# Editing a nanobody against a bacterial dehydratase

The target was 3-hydroxymyristoyl/3-hydroxydecanoyl-(acyl carrier protein) dehydratase from Erwiniaceae.

Target sequence: MPGLSEELSHFVVSPPQLICHEGEPDNMRCCFIFTADFSGFHGHFPGNPVLPGIVQIMLARYTAAAGKRARLIGVRRCKFLHSIKPGDTVSVDVKPGRHTGEYQAAIACNHIPCTRIVFELEHTGAWQ

Starting nanobody, numbered sequentially along the chain: EVQLVESGGGLVQAGGSLRLSCVASGISIKNLRLAWYRQPPGNERDWVATIVGDKTVYADSVKGRFTVSRDNAKNTLYLQMNSLEPEDTATYYCWDNRRKIWGQGTLVTVSS

In silico complex, binder last:
Amino acid sequence: MPGLSEELSHFVVSPPQLICHEGEPDNMRCCFIFTADFSGFHGHFPGNPVLPGIVQIMLARYTAAAGKRARLIGVRRCKFLHSIKPGDTVSVDVKPGRHTGEYQAAIACNHIPCTRIVFELEHTGAWQ
Amino acid sequence: EVQLVESGGGLVQAGGSLRLSCVASGISIKNLRLAWYRQPPGNERDWVATIVGDKTVYADSVKGRFTVSRDNAKNTLYLQMNSLEPEDTATYYCWDNRRKIWGQGTLVTVSS
């Protein structure tokens, strides 16, 4: 949707940050809070706003891109475990997958696992 | 036009406390989602904390020491900094992510 990608950036509360622990894979983390004014809730669903799955995939891409340009090539797997509502604190954690360009995202809301995504970006840079 | 102006920076001893202010003009602060960033000398700006409505989110490095609060009557966002360490030395900025507006910054120096 035109403008939705730009609009979602307005709801970032913690920018993409590289989380490094000795002996563990690097993890890119970004946090969001979507208030009811986010247009992605329009019509989804009347009286019960829920963050659309396509928006959650966009959050994963946004986080993995870490301020760089990155095109989504494809989604290998996506599991939606728990709905995300307006006002929830959404934490997105991304780590490299099995292959170059593949990533694994874990999305939690209020510390509850909400979504798991395996996806591929056209992205040539390392996080550092 | 929306403007953000920080104040309250200064020199403080390690272990001390300081409160920073960010005064908004051109819009009510209750309609803003604002963040504190800091830029240590010779380094990039680092995210410190964000407030959205009643919710606050903190960087791990400041959790338990820093508190963000809002005074709607004064149209002001506060950053209460306790248990300051020399590593907290930086220019502190207020940021509106939606509007892409920075304040001019206020310098905090923590001496050992």

All structures and binding outcomes described here were computed rather than measured.

## S28T and R33M

The first candidate changed two residues in the binder's CDR1. S28 had no lasting target contact, while R33 lay against target F11 and hydrogen-bonded to the backbone of target H10, F11 and I33.

Together, the edits were predicted to strengthen binding, and this candidate became the working design. T28 remained uninvolved, while M33 rested against target F11 and V13. Replacing a charge beside these nonpolar residues may have helped, although neither edit was tested alone.

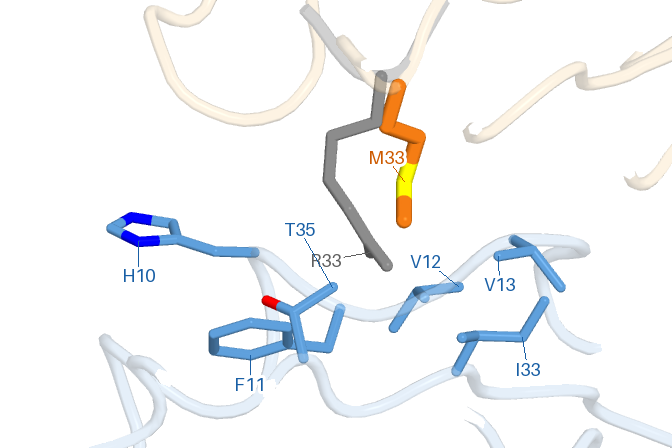
R33M is shown with the old side chain in gray, the new one in orange, and target H10, F11, V12, V13, I33 and T35 in blue. Each close-up shows one of several predicted models, with close polar atoms joined by dashes; a bond that most other predictions lack is treated as absent in the text.

## M33N

The methionine touching target F11 and V13 was next replaced by asparagine. Predicted binding was stronger, and N33 was carried forward.

N33 hydrogen-bonded to the backbone of target H10 and V12. Elsewhere in the binder, V57 gained contact with target V13, and N97 bonded to the backbone of target V12. A compact, neutral amide probably satisfied the exposed backbone while letting neighboring residues settle closer.

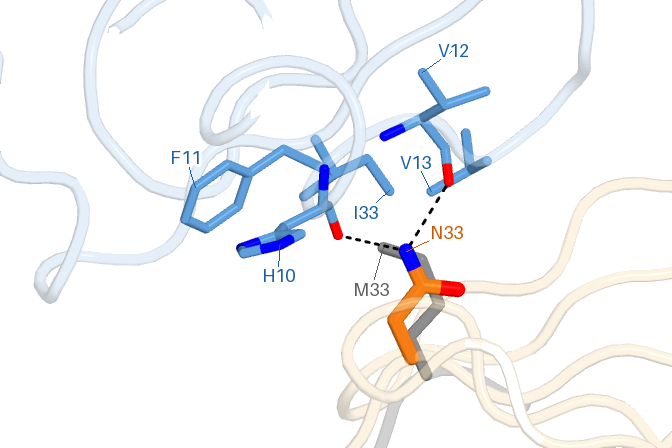
M33N is shown beside target H10, F11, V12, V13 and I33.

## N33W

A bulky tryptophan took the place of the amide bonded to target H10 and V12. This candidate underperformed in silico, so N33 stayed.

W33 contacted target F11, V13 and I33 without the asparagine's hydrogen bonds. Binder R98 gained a bond to the backbone of target H10, but binder V52 lost contact with target I33. The added nonpolar surface apparently did not make up for the losses.

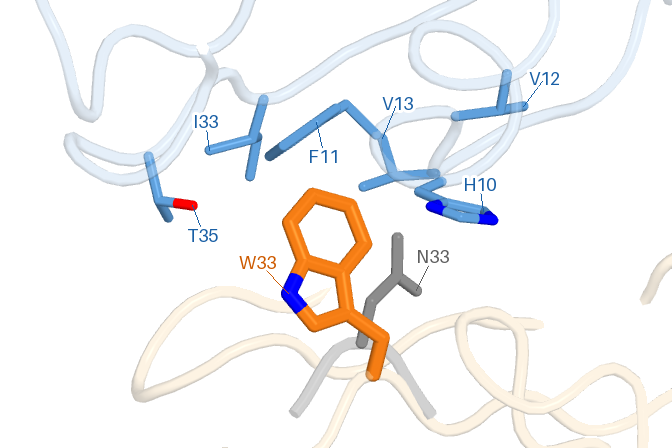
N33W appears among target H10, F11, V12, V13, I33 and T35.

## T50V and V52G

In the binder's CDR2, T50 touched target V13 and hydrogen-bonded to its backbone, while V52 leaned against target I33. With valine at 50 and glycine at 52, the candidate was expected to be a much weaker binder and was set aside.

It could not be placed reliably on the target, leaving its contacts unknown. Losing the threonine hydroxyl, the side chain at 52, or both could have been responsible.

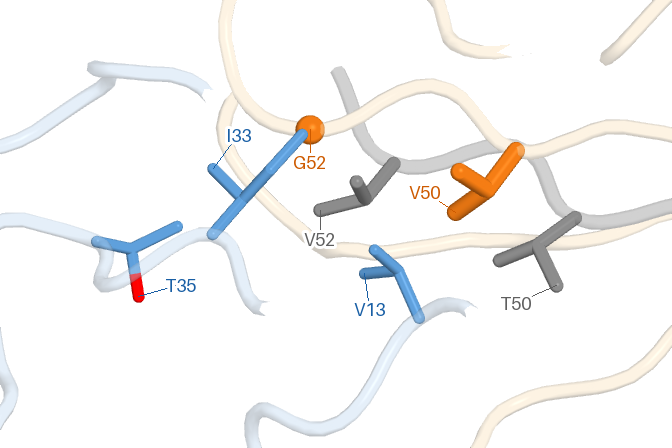
T50V and V52G are drawn with target V13, I33 and T35.

## N97G

In the binder's CDR3, N97 hydrogen-bonded to the backbone of target S9, H10 and V12. Replacing it with glycine was predicted to weaken binding sharply, and the edit was dropped.

G97 only grazed target H10, although binder R98 gained contact with target F11. The amide seemed to be an important anchor to this stretch of backbone, and glycine may also have loosened the loop.

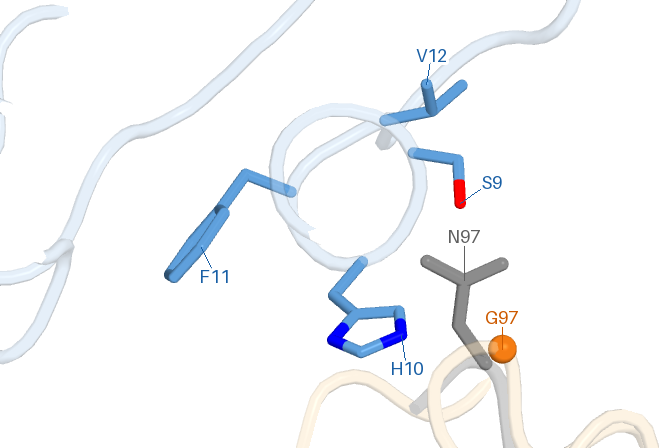
N97G is shown with target S9, H10, F11 and V12.

## N33M and T50L

This candidate put methionine and leucine in place of N33, which bonded to the backbone of target H10 and V12, and T50, which bonded to that of target V13. Predicted binding was far weaker, and neither edit was kept.

No dependable bound arrangement emerged. Methionine had been compatible with a defined interface earlier, which cast suspicion on leucine, but T50L was not tested alone.

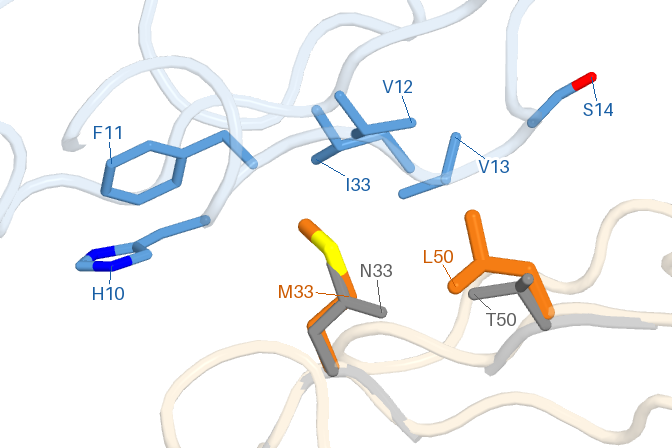
N33M and T50L, laid onto the earlier design's pose, are shown near target H10 through S14 and I33.

## T50I

Isoleucine was then substituted for the threonine that touched and hydrogen-bonded to target V13. The candidate underperformed by a wide margin in silico, so T50 remained.

Its position on the target was uncertain. Isoleucine branches as threonine does but is larger and lacks a hydroxyl, suggesting that this site needed a small hydrogen-bonding residue. The valine and leucine candidates were consistent with that reading.

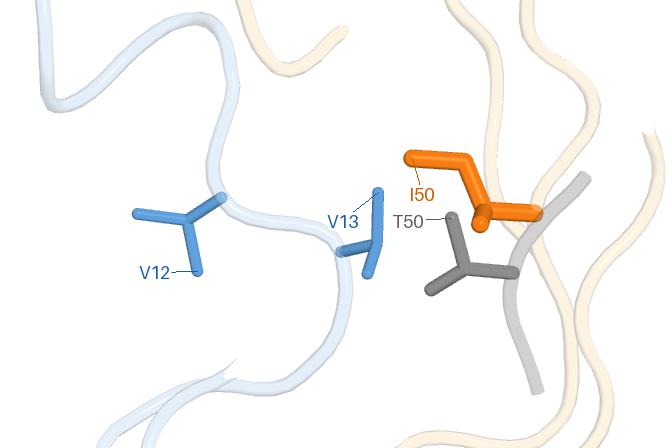
T50I appears beside target V12 and V13.

## N33S and R98L

Serine replaced N33, the partner of target H10 and V12, and leucine replaced R98 in CDR3, which lay against target H10 and formed a salt bridge with target D37. The pair was predicted to weaken binding greatly and was discarded.

S33 only brushed target H10 and V12. L98 lost the salt bridge but still touched target H10, against which binder N97 now also rested. Either serine's short reach or the missing charge could have contributed.

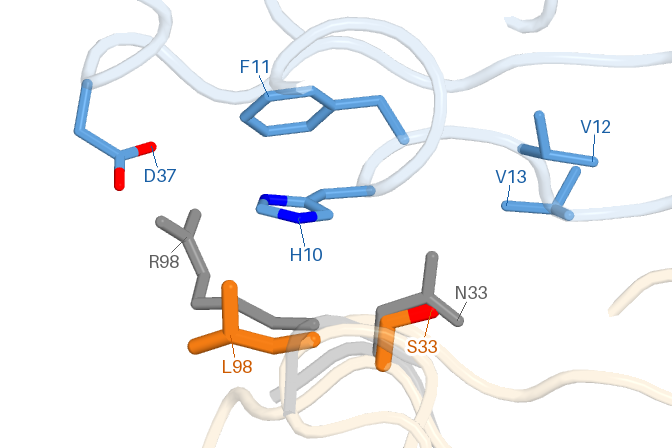
N33S and R98L are drawn with target H10 through V13 and D37.

## K55L

In the binder's CDR2, K55 lay along target I33 and hydrogen-bonded to the backbone of target G87. With leucine there, predicted binding was much weaker, and lysine was retained.

L55 preserved only the contact with target I33. In addition, binder N33 lost its bond to target H10, while binder V52 and V57 parted from target I33 and V13, respectively. Lysine's long chain and terminal amine may have tethered the target loop and steadied the wider interface.

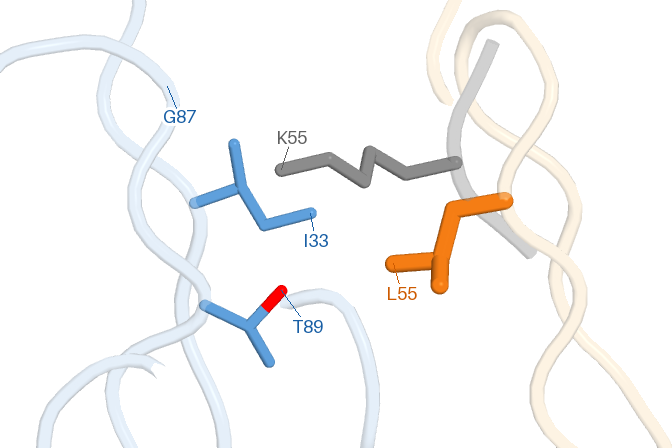
K55L is shown near target I33, G87 and T89.

## N97V and K100G

Two CDR3 residues changed together: N97, bonded to the backbone of target S9, H10 and V12, became valine, and K100, bonded to target S9, became glycine. The result was expected to be a far weaker binder and was not adopted.

V97 merely rested against target H10, and G100 made no consistent contact. Binder N33 lost its bond to target V12, although binder R98 now touched target F11 and bonded to target T35. The lost hydrogen bonds probably mattered, but each edit's share was unresolved.

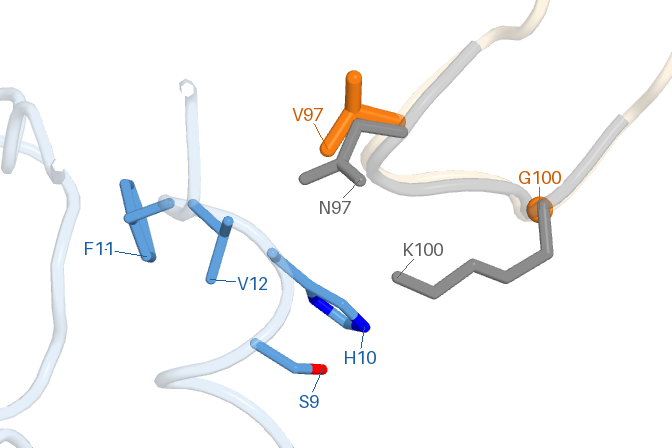
N97V and K100G appear with target S9, H10, F11 and V12.

## G53E

Glutamate was introduced at G53, a CDR2 position with no persistent target contact. This candidate outperformed the working design in silico and replaced it.

E53 lay against target T35, with no salt bridge identified. The benefit may have come from extending the contact surface, or from restricting a flexible loop by replacing glycine.

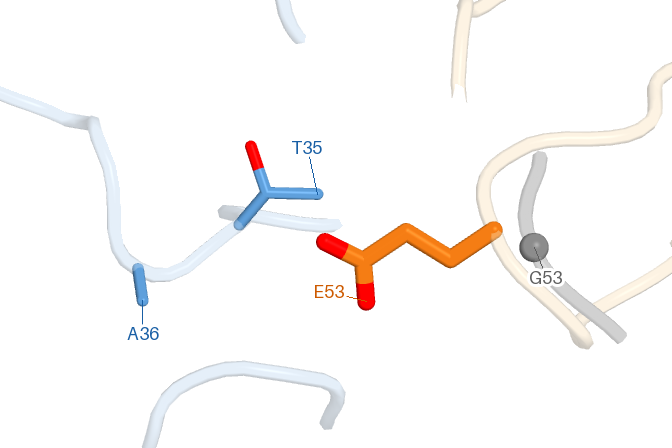
G53E is shown beside target T35 and A36.

## V52Y

With E53 in place, the neighboring V52, which touched target I33, became tyrosine. Predicted binding was essentially unchanged, and valine stayed.

Y52 spread across target F11, V13, I33 and T35, hydrogen-bonding to the last. Meanwhile, binder framework residue W47 gained contact with target Q17 but lost both its contact and its backbone bond with target V13. The gains and losses plausibly canceled.

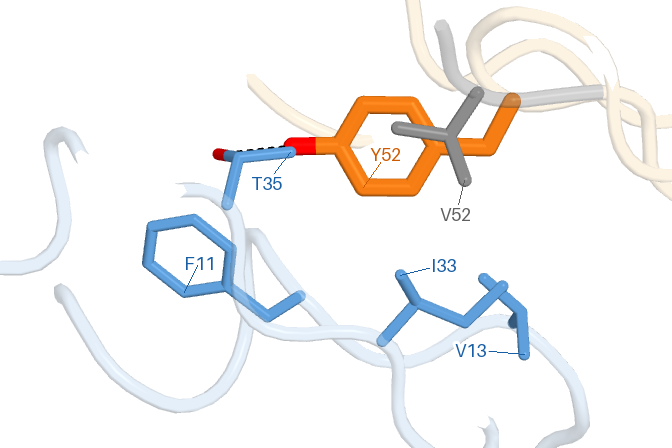
V52Y is drawn among target F11, V13, I33 and T35.

## V52I

The same valine beside target I33 was extended by one carbon to isoleucine. The candidate performed about as well as the working design in silico and was not carried forward.

I52 reached target T35 as well as target I33, and binder K55 settled against target G87, but binder N97 lost its bond to target V12. Extra bulk here again seemed to trade one interaction for another.

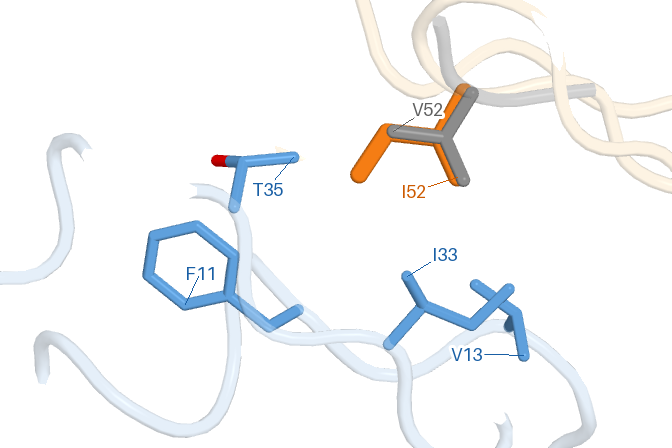
V52I appears with target F11, V13, I33 and T35.

## V57A

V57 in the binder's CDR2 sat against target V13. Shortening it to alanine was predicted to weaken binding, so the working design kept valine.

A57 scarcely reached target V13. Valine's branched side chain probably helped shield that hydrophobic residue from water, which a lone methyl group would do poorly.

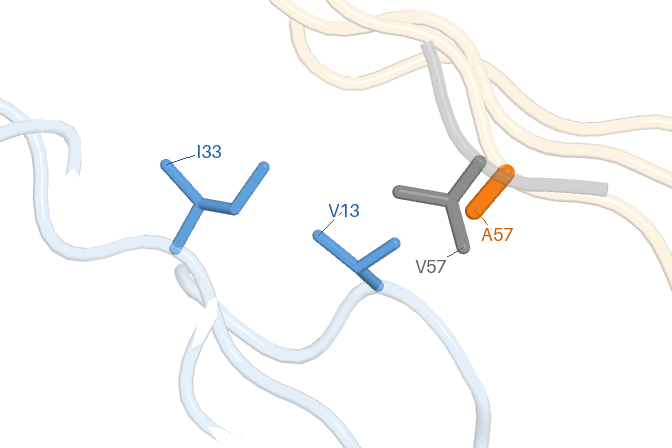
V57A is shown near target V13 and I33.

## N97G in the presence of E53

Glycine again replaced the asparagine bonded to target S9, H10 and V12, this time in the design containing E53. The candidate underperformed heavily in silico, and N97 was preserved.

G97 made only glancing contact with target H10, while binder R98 gained contact with target F11 and a bond to target T35. Neither these additions nor E53 appeared to make the amide dispensable.

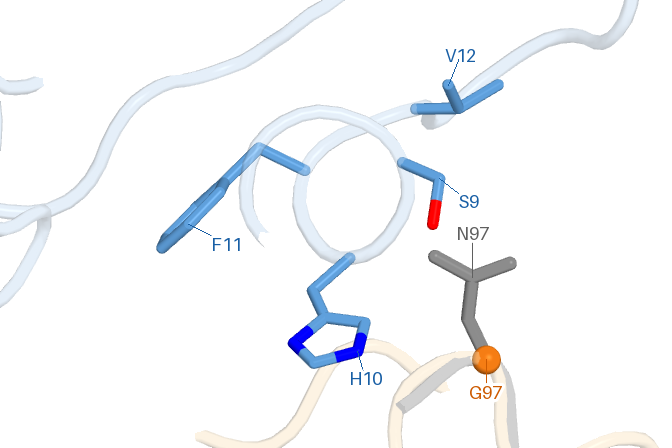
N97G is drawn beside target S9, H10, F11 and V12.

## N33S

Serine was now tested alone in place of N33, which bonded to the backbone of target H10 and V12. This candidate was expected to be a much weaker binder and was rejected.

S33 retained only a faint contact with target V12. Polarity alone was apparently insufficient, since serine can form hydrogen bonds but seemed too short to do so here.

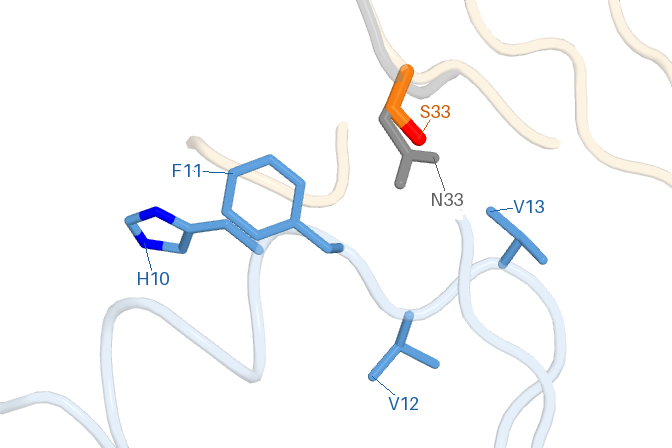
N33S appears beside target H10, F11, V12 and V13.

## N33R

The original arginine was restored in place of the asparagine bonded to target H10 and V12. Predicted binding was far weaker, leaving the working design unchanged.

R33 recovered its contact with target F11 and its bonds to the backbone of target H10, F11 and I33, but binder V57 lost contact with target V13. Despite its hydrogen bonds, the long, charged side chain may have been costly to bury or may have held neighboring surfaces apart.

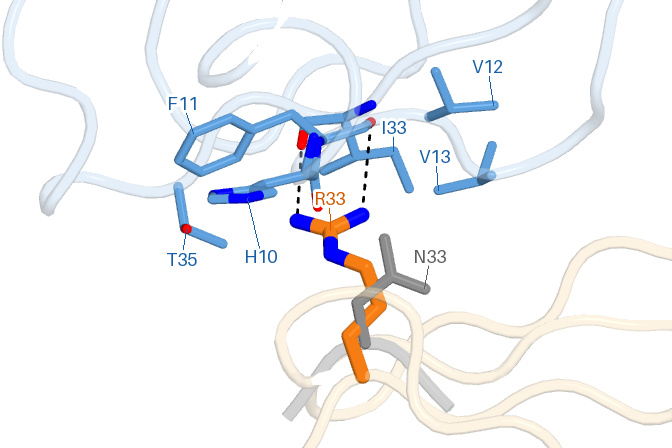
N33R is shown with target H10 through V13, I33 and T35.

## V52N and K55R

Binder V52 and K55 both touched target I33, and K55 also bonded to the backbone of target G87. Changing them to asparagine and arginine, respectively, was predicted to weaken binding severely, and both edits were dropped.

N52 touched target V13 and bonded to the backbone of target I33. R55 kept lysine's contacts and added a bond to target T89. These contacts did not explain the outcome, and neither edit was isolated.

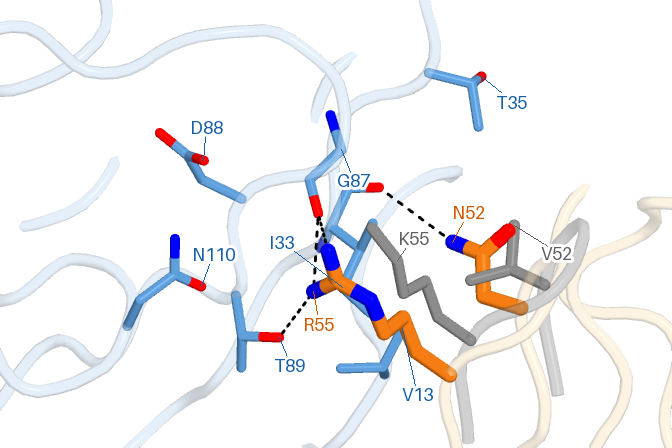
V52N and K55R are drawn with target residues including V13, I33, G87 and T89.

## E53W

Tryptophan replaced the CDR2 glutamate resting against target T35. The candidate greatly underperformed in silico, so E53 stayed.

W53 contacted target T35 and G87, and binder W47 gained contact with target Q17. The contacts offered no clear explanation, though a large aromatic ring may have suited this site less well than a flexible, charged side chain.

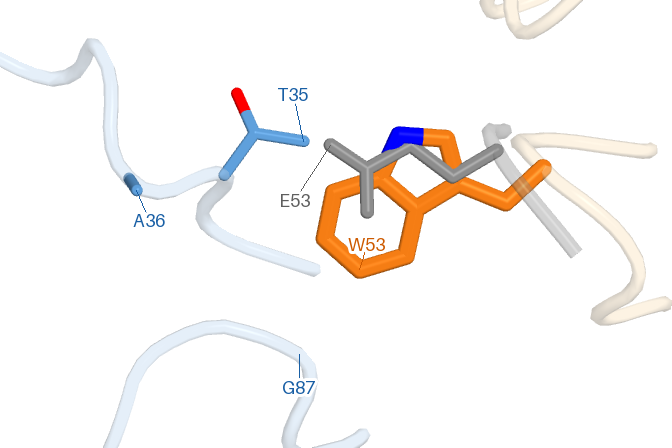
E53W appears near target T35, A36 and G87.

## The design with S28T, R33N and G53E

The best design overall was the working design established by G53E. It carried S28T, R33N and G53E, had a confidently modelled interface, and was expected to be a much stronger binder than the starting nanobody.

Final sequence: EVQLVESGGGLVQAGGSLRLSCVASGITIKNLNLAWYRQPPGNERDWVATIVEDKTVYADSVKGRFTVSRDNAKNTLYLQMNSLEPEDTATYYCWDNRRKIWGQGTLVTVSS

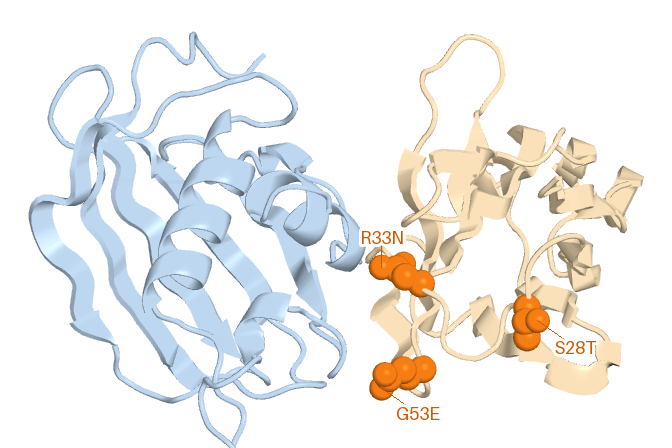
The whole final complex is shown with the target in pale blue, the binder in pale orange, and side chains that differ from the start as orange spheres.

## What this target wants from a binder

The predictions favored hydrogen bonds to the target backbone from S9 to V13, supplied by compact, neutral binder side chains: N33, T50 and N97. Fit seemed as important as polarity, because asparagine was preferred at binder position 33 over shorter serine, longer arginine, and hydrophobic methionine or tryptophan.

Around these bonds, the favored design offered nonpolar contact. Binder W47 covered target V13 through P15 and added a backbone bond, binder Y37 met target P15, and binder V57 and V52 met target V13 and I33, respectively. Charged binder residues completed the interface: K55 bonded to target G87, E53 touched target T35, and R98 lay against target H10, though without its earlier salt bridge.

The predictions argued against hydrophobic replacements at binder positions 50 and 55, removing the amide at 97, shrinking 57, and placing tryptophan at 53. Position 52 tolerated isoleucine or tyrosine without benefit. Added contacts alone did not ensure stronger predicted binding, particularly when they displaced interactions already in place.